# Editing a nanobody against a Pelobacter seleniigenes cupin

A site made mostly of loops poses an awkward chemical problem. On this cupin domain-containing protein from Pelobacter seleniigenes, a binder meets nonpolar proline rings, glycines that offer only backbone, and charged glutamates, all close together. The binder here is a 112-residue nanobody. All structures and binding changes below are computed predictions, and none comes from a measurement.

Target sequence: MNTNRLRDNQIVQVSPVKTRRIVHTDNLMMAIWDFSDGPWETPEPYHSHPQDQIVYLADGEVEFFIEEESCLLSAGDTVAVPGGLPHTVRLLTEKVRLVDTWTPLRQEFLES

Starting nanobody: EVQLVESGGGLVQAGGSLRLSCVASGITLEGSQNAWYRQPPGNERDWVATIRGTLIMYADSVKGRFTVSRDNAKNTLYLQMNSLEPEDTATYYCWDRRANIWGQGTLVTVSS

A model of the two together, with the target as the first chain:
Amino acid sequence: MNTNRLRDNQIVQVSPVKTRRIVHTDNLMMAIWDFSDGPWETPEPYHSHPQDQIVYLADGEVEFFIEEESCLLSAGDTVAVPGGLPHTVRLLTEKVRLVDTWTPLRQEFLES
Amino acid sequence: EVQLVESGGGLVQAGGSLRLSCVASGITLEGSQNAWYRQPPGNERDWVATIRGTLIMYADSVKGRFTVSRDNAKNTLYLQMNSLEPEDTATYYCWDRRANIWGQGTLVTVSS
């Protein structure tokens, strides 16, 4: 049985106000993002990747953008982002926890 | 045989222009989502531009300088690159979502 306990996770400090944790198999990846610098007046820049993505909002509130459409998400909400669609987010609360899942793996998030 | 073939790359001085082409065979680009990505030397592949029907979106770093277009009669995707900067140096790839395939890439080198 392969387990990944929170106390054993490697937390990456991306900035003073943002952390990331990664767990993956050969074909599926999950990232847990913790932000503490909201609310934001504008979203982050758009980005895109070929991987399919599902986002789960675990804590806080956000406006989530896919191409030219957006929706408001509250804790417990999810959104699916088919591969290739440009997307971004705007934090609406000070603290936010986002859980991203992708298939296939985002190679840029793999570290030794 | 299904493939995408990029062309039009080369060496250009900063401030110059290039037009890249991506010719598709074995698939039809019309009705699909197409994108340009680029991979700077020693870096990961980054999104540049997306075209889907009438929707066109650009990464912030190229907005106002690059123009993506598609000629459905020629089954060809284009990227017009103006006001080139050394930071635009990369191998440029076209991508088709429906077939989920990449071209082989075309190298663009921008000298200062």

Numbering runs sequentially along each chain and follows no antibody scheme. Edits always refer to the nanobody, and each mutant is made from, and compared with, the running best.

In the starting model, the nanobody's framework residues Y37 and W47 cover the target's loop from Y46 to P50, with W47 also reaching target P86. CDR2 faces the target's E67 and E68, while CDR1 and CDR3 meet its G83 and G84.

## L55Y

The L55Y mutant's predicted affinity for the target drops sharply. L55, in CDR2, lies against target E67 and E68. With tyrosine there, the complex cannot be modelled reliably, so the new contacts are unknown. A longer, rigid ring may fit poorly beside these glutamates.

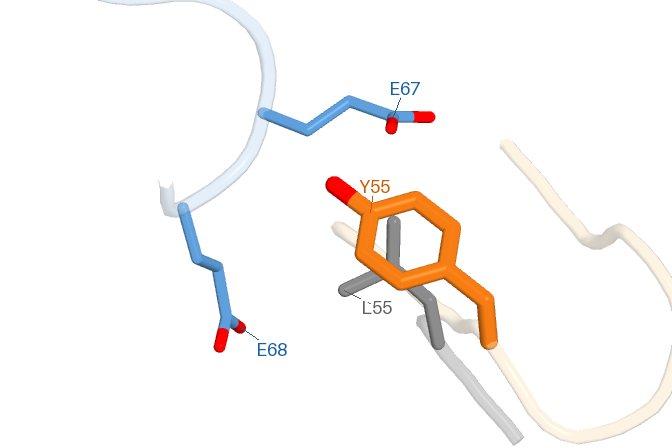
L55Y beside target E67 and E68, with the old side chain gray, the new one orange and target residues blue. Each close-up shows one of several predicted models, with close polar atoms joined by dashes; the text counts only contacts that most of the models share.

## R52Y

R52Y is predicted to make the nanobody bind far worse. R52, also in CDR2, forms a salt bridge with target E67. Tyrosine has no positive charge to offer the carboxylate, a likely reason why no dependable binding arrangement emerges.

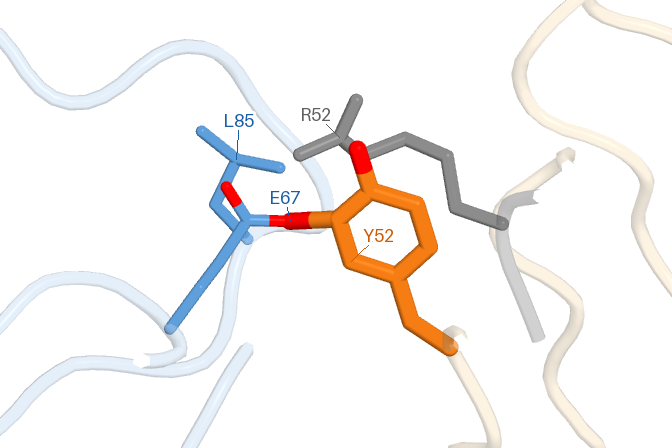
R52Y with target E67 and L85.

## R52K/L55W/R97I

With R52K/L55W/R97I, the modelled interaction is severely undermined, and the nanobody's placement becomes uncertain. Lysine keeps the charge facing target E67, but tryptophan adds bulk by E67 and E68. In CDR3, isoleucine cannot reproduce arginine's side-chain hydrogen bond to the backbone of target G83. The loss cannot be assigned to any one edit.

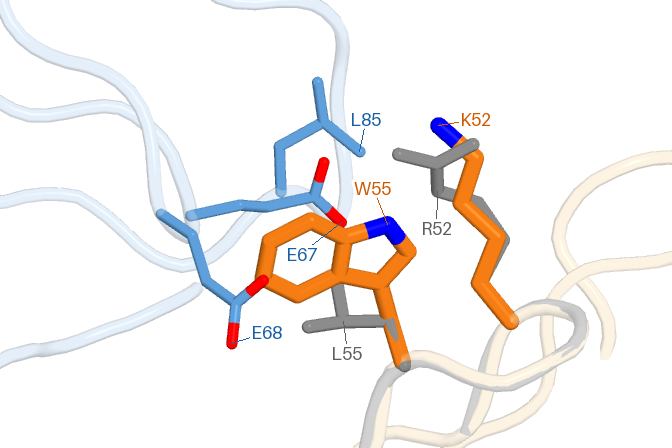
R52K and L55W near target E67, E68 and L85, laid onto the earlier pose.

## W95F

Upon W95F, the complex is expected to form far less readily. W95, in CDR3, rests on target P50 and G84, and a broad indole suits both a proline ring and flat glycine backbone. The phenylalanine mutant has no trustworthy pose, suggesting that aromatic character alone is insufficient.

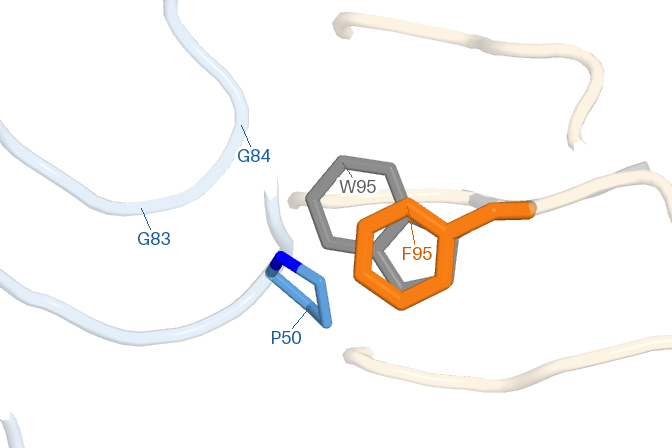
W95F with target P50, G83 and G84.

## R52H/L55R/M57R

Here R52H/L55R/M57R is examined. Predicted binding is greatly diminished, with no clear docking position. The edits alter the CDR2 residues that pair with target E67, lie along E67 and E68, and touch Y46, E67 and P86, respectively. Added arginines might seem suited to an acidic patch, but they replace nonpolar packing residues, while the shorter, mostly neutral histidine is unlikely to keep the salt bridge.

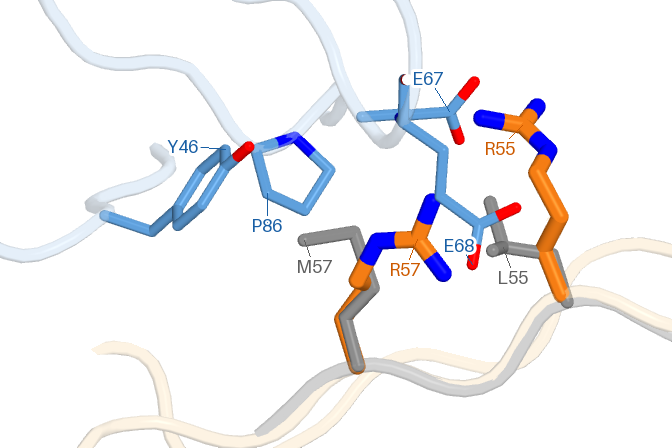
L55R and M57R near target Y46, E67, E68 and P86, laid onto the earlier pose.

## R97K

The R97K mutant's computed affinity increases, and it becomes the running best. Lysine hydrogen-bonds to the backbone of target G83, just as arginine does. Both are long, flexible donors suited to reaching a backbone carbonyl, and the contacts do not explain the preference for lysine.

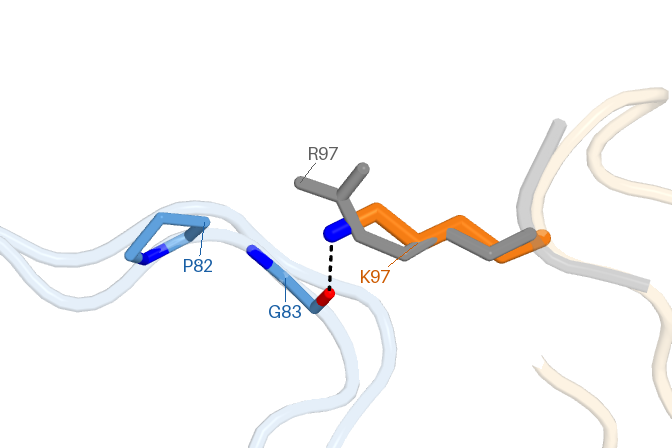
R97K with target P82 and G83.

## R52F

R52F makes the nanobody bind worse in the prediction. The salt bridge to target E67 disappears, and phenylalanine hardly reaches that residue. The nanobody's Q33 also loses its hydrogen bond to the backbone of target G84. As with tyrosine, a neutral ring seems a poor substitute for the charge pair.

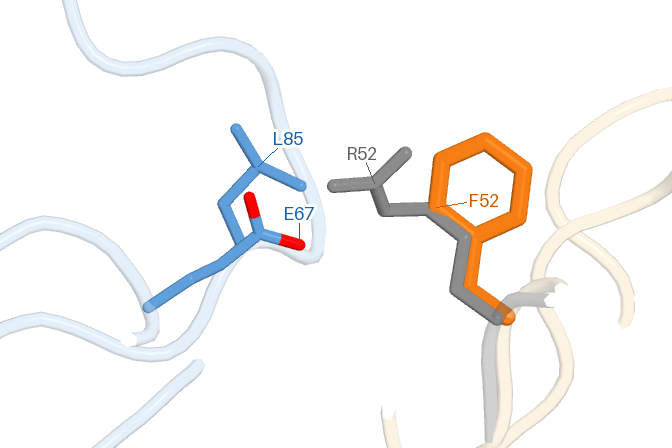
R52F with target E67 and L85.

## M57R

Due to M57R, the predicted interaction is badly undermined, and the model cannot place the nanobody with confidence. Methionine spans target Y46, E67 and P86. Despite the glutamate, the two rings probably favor a nonpolar neighbor. This edit is damaging even without its earlier partners, R52H and L55R.

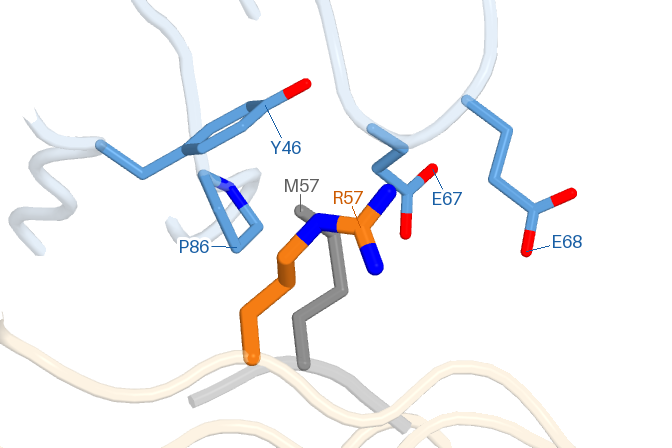
M57R with target Y46, E67, E68 and P86.

## T28L/Q33Y/K97R

Upon T28L/Q33Y/K97R, the modelled complex forms less readily. Position 28, in CDR1, has no lasting target contact either way. Nearby, Y33 trades glutamine's hydrogen bond to the backbone of target G84 for one to E67, and lies against G84 and L85. R97 keeps the bond to target G83. Since K97R reverses an earlier gain, the decline need not come from tyrosine.

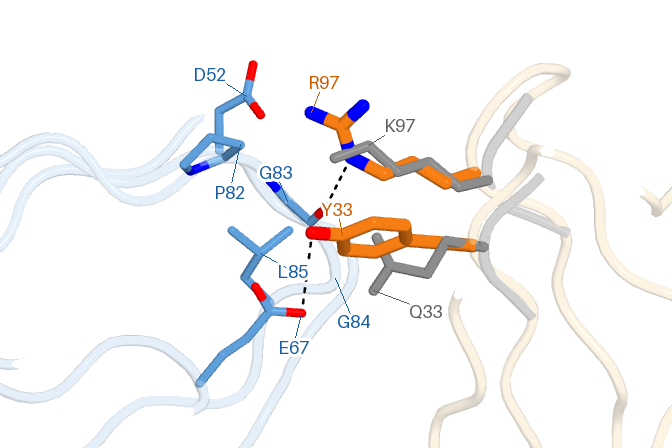
Q33Y and K97R with target D52, E67, P82, G83, G84 and L85.

## W95L

With W95L, computed binding is strongly diminished, and no reliable pose is found. Leucine remains hydrophobic but is smaller than tryptophan and lacks its flat face, so it probably cannot cover target P50 and G84 together.

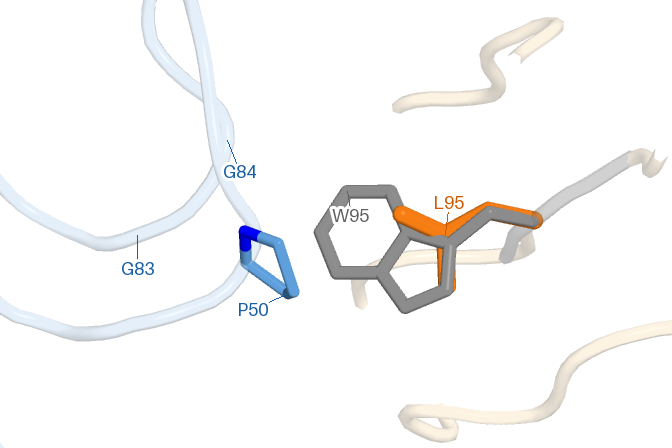
W95L near target P50, G83 and G84, laid onto the earlier pose.

## W95R

The W95R mutant's predicted affinity falls steeply, leaving the geometry of the complex in doubt. Arginine has length and a planar tip, but it brings charge to the uncharged target P50 and G84. This again points to a need for the broad indole.

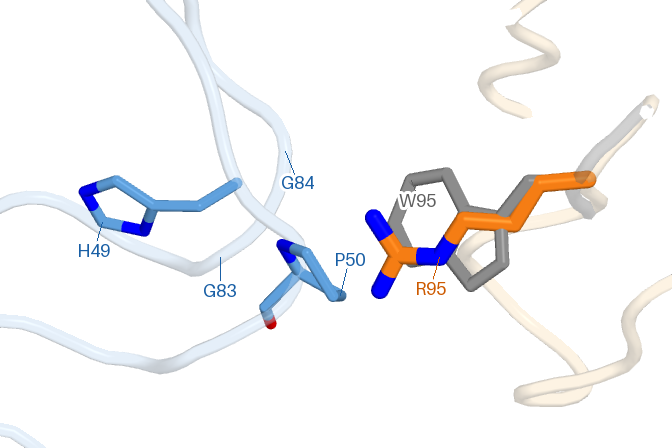
W95R near target H49, P50, G83 and G84, laid onto the earlier pose.

## T50H/M57K/K97H

T50H/M57K/K97H is expected to make the nanobody bind worse. In CDR2, T50 touches only target P86, whereas H50 also reaches L85 and hydrogen-bonds to E67 and the G84 backbone. K57 keeps methionine's neighbors, and H97 keeps the bond to target G83. Elsewhere, the nanobody's Q33 switches its hydrogen bond from target G84 to G83, and its L55 loses touch with target E68.

The added hydrogen bonds bring no net gain. Polar groups must shed water to make such bonds, which may offset their value, but no edit is isolated here.

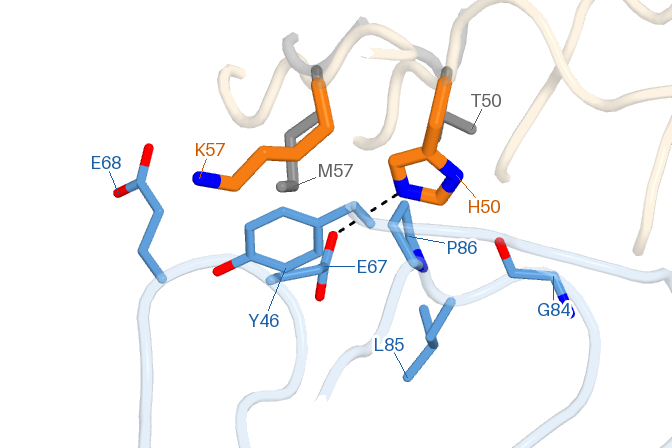
T50H and M57K with target Y46, E67, E68, G84, L85 and P86.

## T50M

Because of T50M, the computed interaction is heavily undermined, and no convincing complex results. Compact threonine sits against target P86, and methionine may fit that space poorly. Size alone is an incomplete explanation, since histidine is accommodated in the previous mutant.

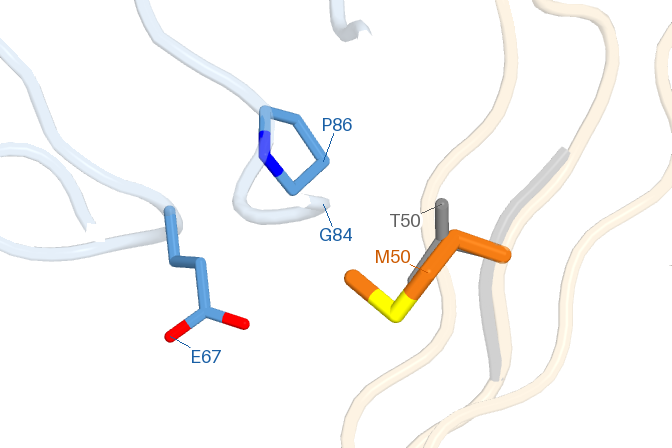
T50M near target E67, G84 and P86, laid onto the earlier pose.

## K97W

Upon K97W, the complex is predicted to form much less readily, and its arrangement is unresolved. Lysine donates a hydrogen bond to the backbone of target G83. Tryptophan also has a donor, but one fixed in a bulky ring system that may be unable to take up the same position.

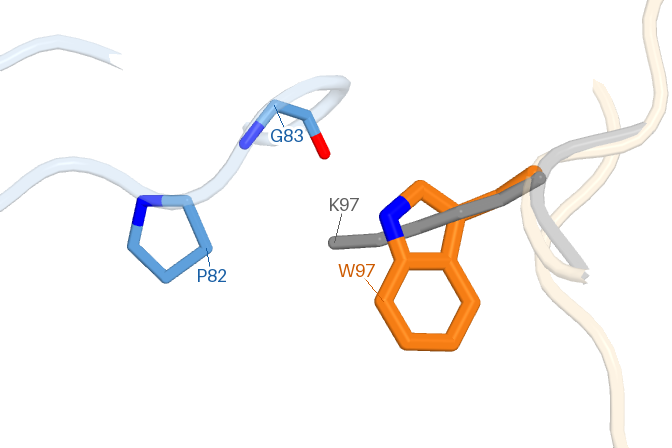
K97W near target P82 and G83, laid onto the earlier pose.

## N34T

Here the edit is N34T. Modelled binding is enhanced, and the running best now carries N34T/R97K. Neither asparagine nor threonine at this CDR1 position contacts the target consistently, and the nanobody's Y37 loses a hydrogen bond to the backbone of target H49. The contacts therefore do not account for the gain. Threonine, which favors extended backbone, might help support the loop.

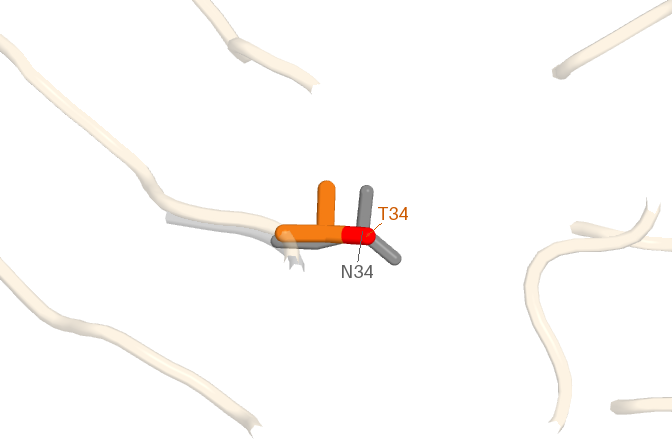
N34T, with no target residue close enough to be drawn.

## R52Y

On the N34T/R97K background, the R52Y mutant's expected affinity decreases sharply. The edit again removes the positive partner of target E67, and again the pose is unreliable. The improvements elsewhere do not appear to make this salt bridge dispensable.

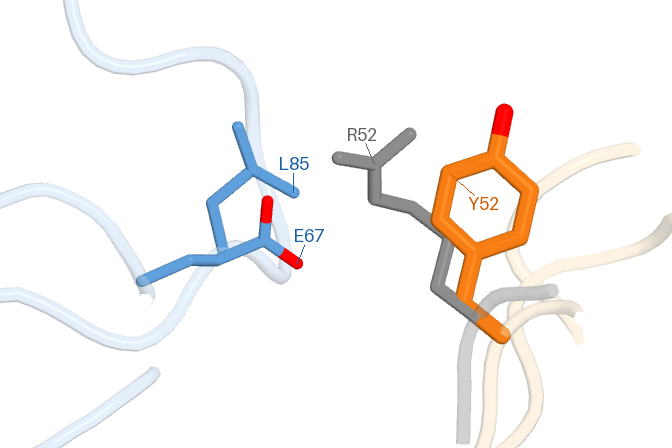
R52Y near target E67 and L85, laid onto the earlier pose.

## R52K/W95Q/K97P

R52K/W95Q/K97P makes the nanobody a far poorer predicted binder, with no credible pose. Glutamine removes the indole from target P50 and G84, and proline has no donor for G83. Lysine could still pair with target E67, but it appears at position 52 only alongside other edits, so its own effect is unknown.

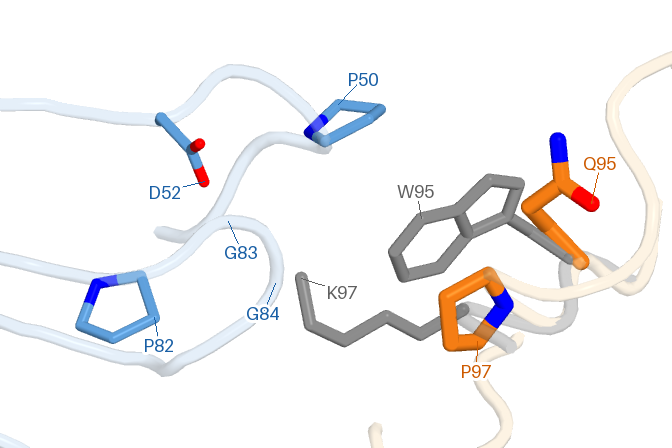
W95Q and K97P near target P50, D52, P82, G83 and G84, laid onto the earlier pose.

## T28I/Q33L/I56R

Due to T28I/Q33L/I56R, the predicted interaction is reinforced, and all three edits join the running best. In the preceding design, Q33 hydrogen-bonds to the backbone of target G83 and G84. L33 gives up those bonds and instead nestles against target G84 and L85, where leucine meeting leucine could bury nonpolar surface.

Position 28 and CDR2 position 56 have no persistent target contact before or after. Q33L is thus the visible interface change, but it is not tested alone and cannot be given sole credit.

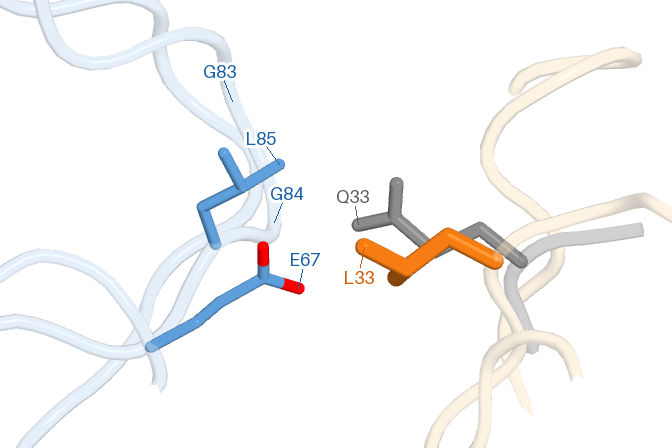
Q33L with target E67, G83, G84 and L85.

## K97T

Upon K97T, the computed complex forms less readily. Lysine's hydrogen bond to the backbone of target G83 is lost, and threonine only grazes that residue. Its hydroxyl can donate a hydrogen bond, but the side chain is probably too short.

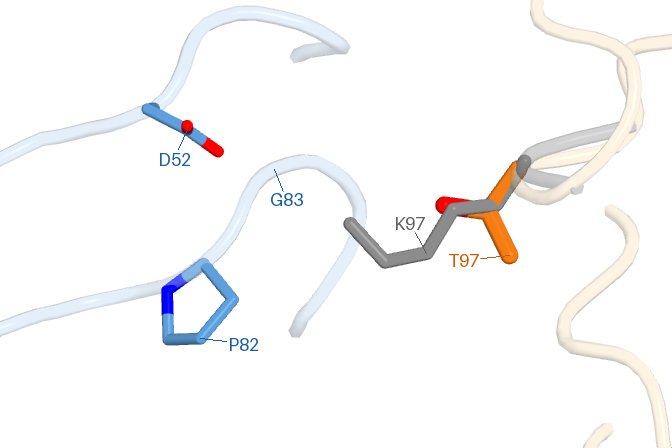
K97T with target D52, P82 and G83.

## T28I/Q33L/N34T/I56R/R97K

The best design overall carries T28I/Q33L/N34T/I56R/R97K. It is predicted to bind far better than the starting nanobody, and its interface is modelled with confidence.

Final nanobody: EVQLVESGGGLVQAGGSLRLSCVASGIILEGSLTAWYRQPPGNERDWVATIRGTLRMYADSVKGRFTVSRDNAKNTLYLQMNSLEPEDTATYYCWDKRANIWGQGTLVTVSS

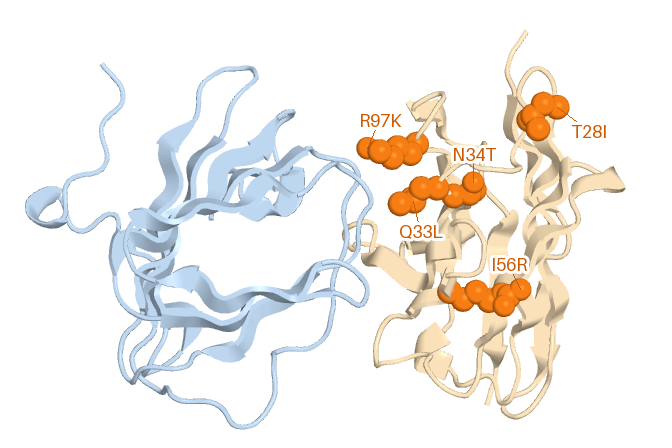
The final complex, with the target pale blue, the nanobody pale orange and side chains that differ from the start as orange spheres.

## What this target wants from a binder

The predictions favor tryptophan at nanobody position 95, covering target P50 and G84, and arginine at 52, paired with target E67. Position 97 does best with a long, flexible donor for the backbone of target G83, with lysine ahead of arginine. In CDR2, T50 against target P86, L55 along E67 and E68, and M57 across Y46, E67 and P86 are all worth keeping.

The framework completes the interface, although these residues are untested. In the final model, nanobody Y37 lies on target H49 and P50 and hydrogen-bonds to the H49 backbone, while W47 covers target Y46, H47, S48 and P86. The nanobody's D60 meets target P45, and its E44 sits against target E108, a pairing of like charges.

Leucine at 33, beside target G84 and L85, is favored as part of a set with I28 and R56. Threonine at 34 helps in the models without steady target contact, so positions next to the interface deserve attention too.

The predictions disfavor phenylalanine or tyrosine at 52, tyrosine at 55, methionine at 50, tryptophan or threonine at 97, and every tested replacement of W95. They also argue against placing arginine at 57 simply because a glutamate is near, or judging a mutant by the hydrogen bonds it adds.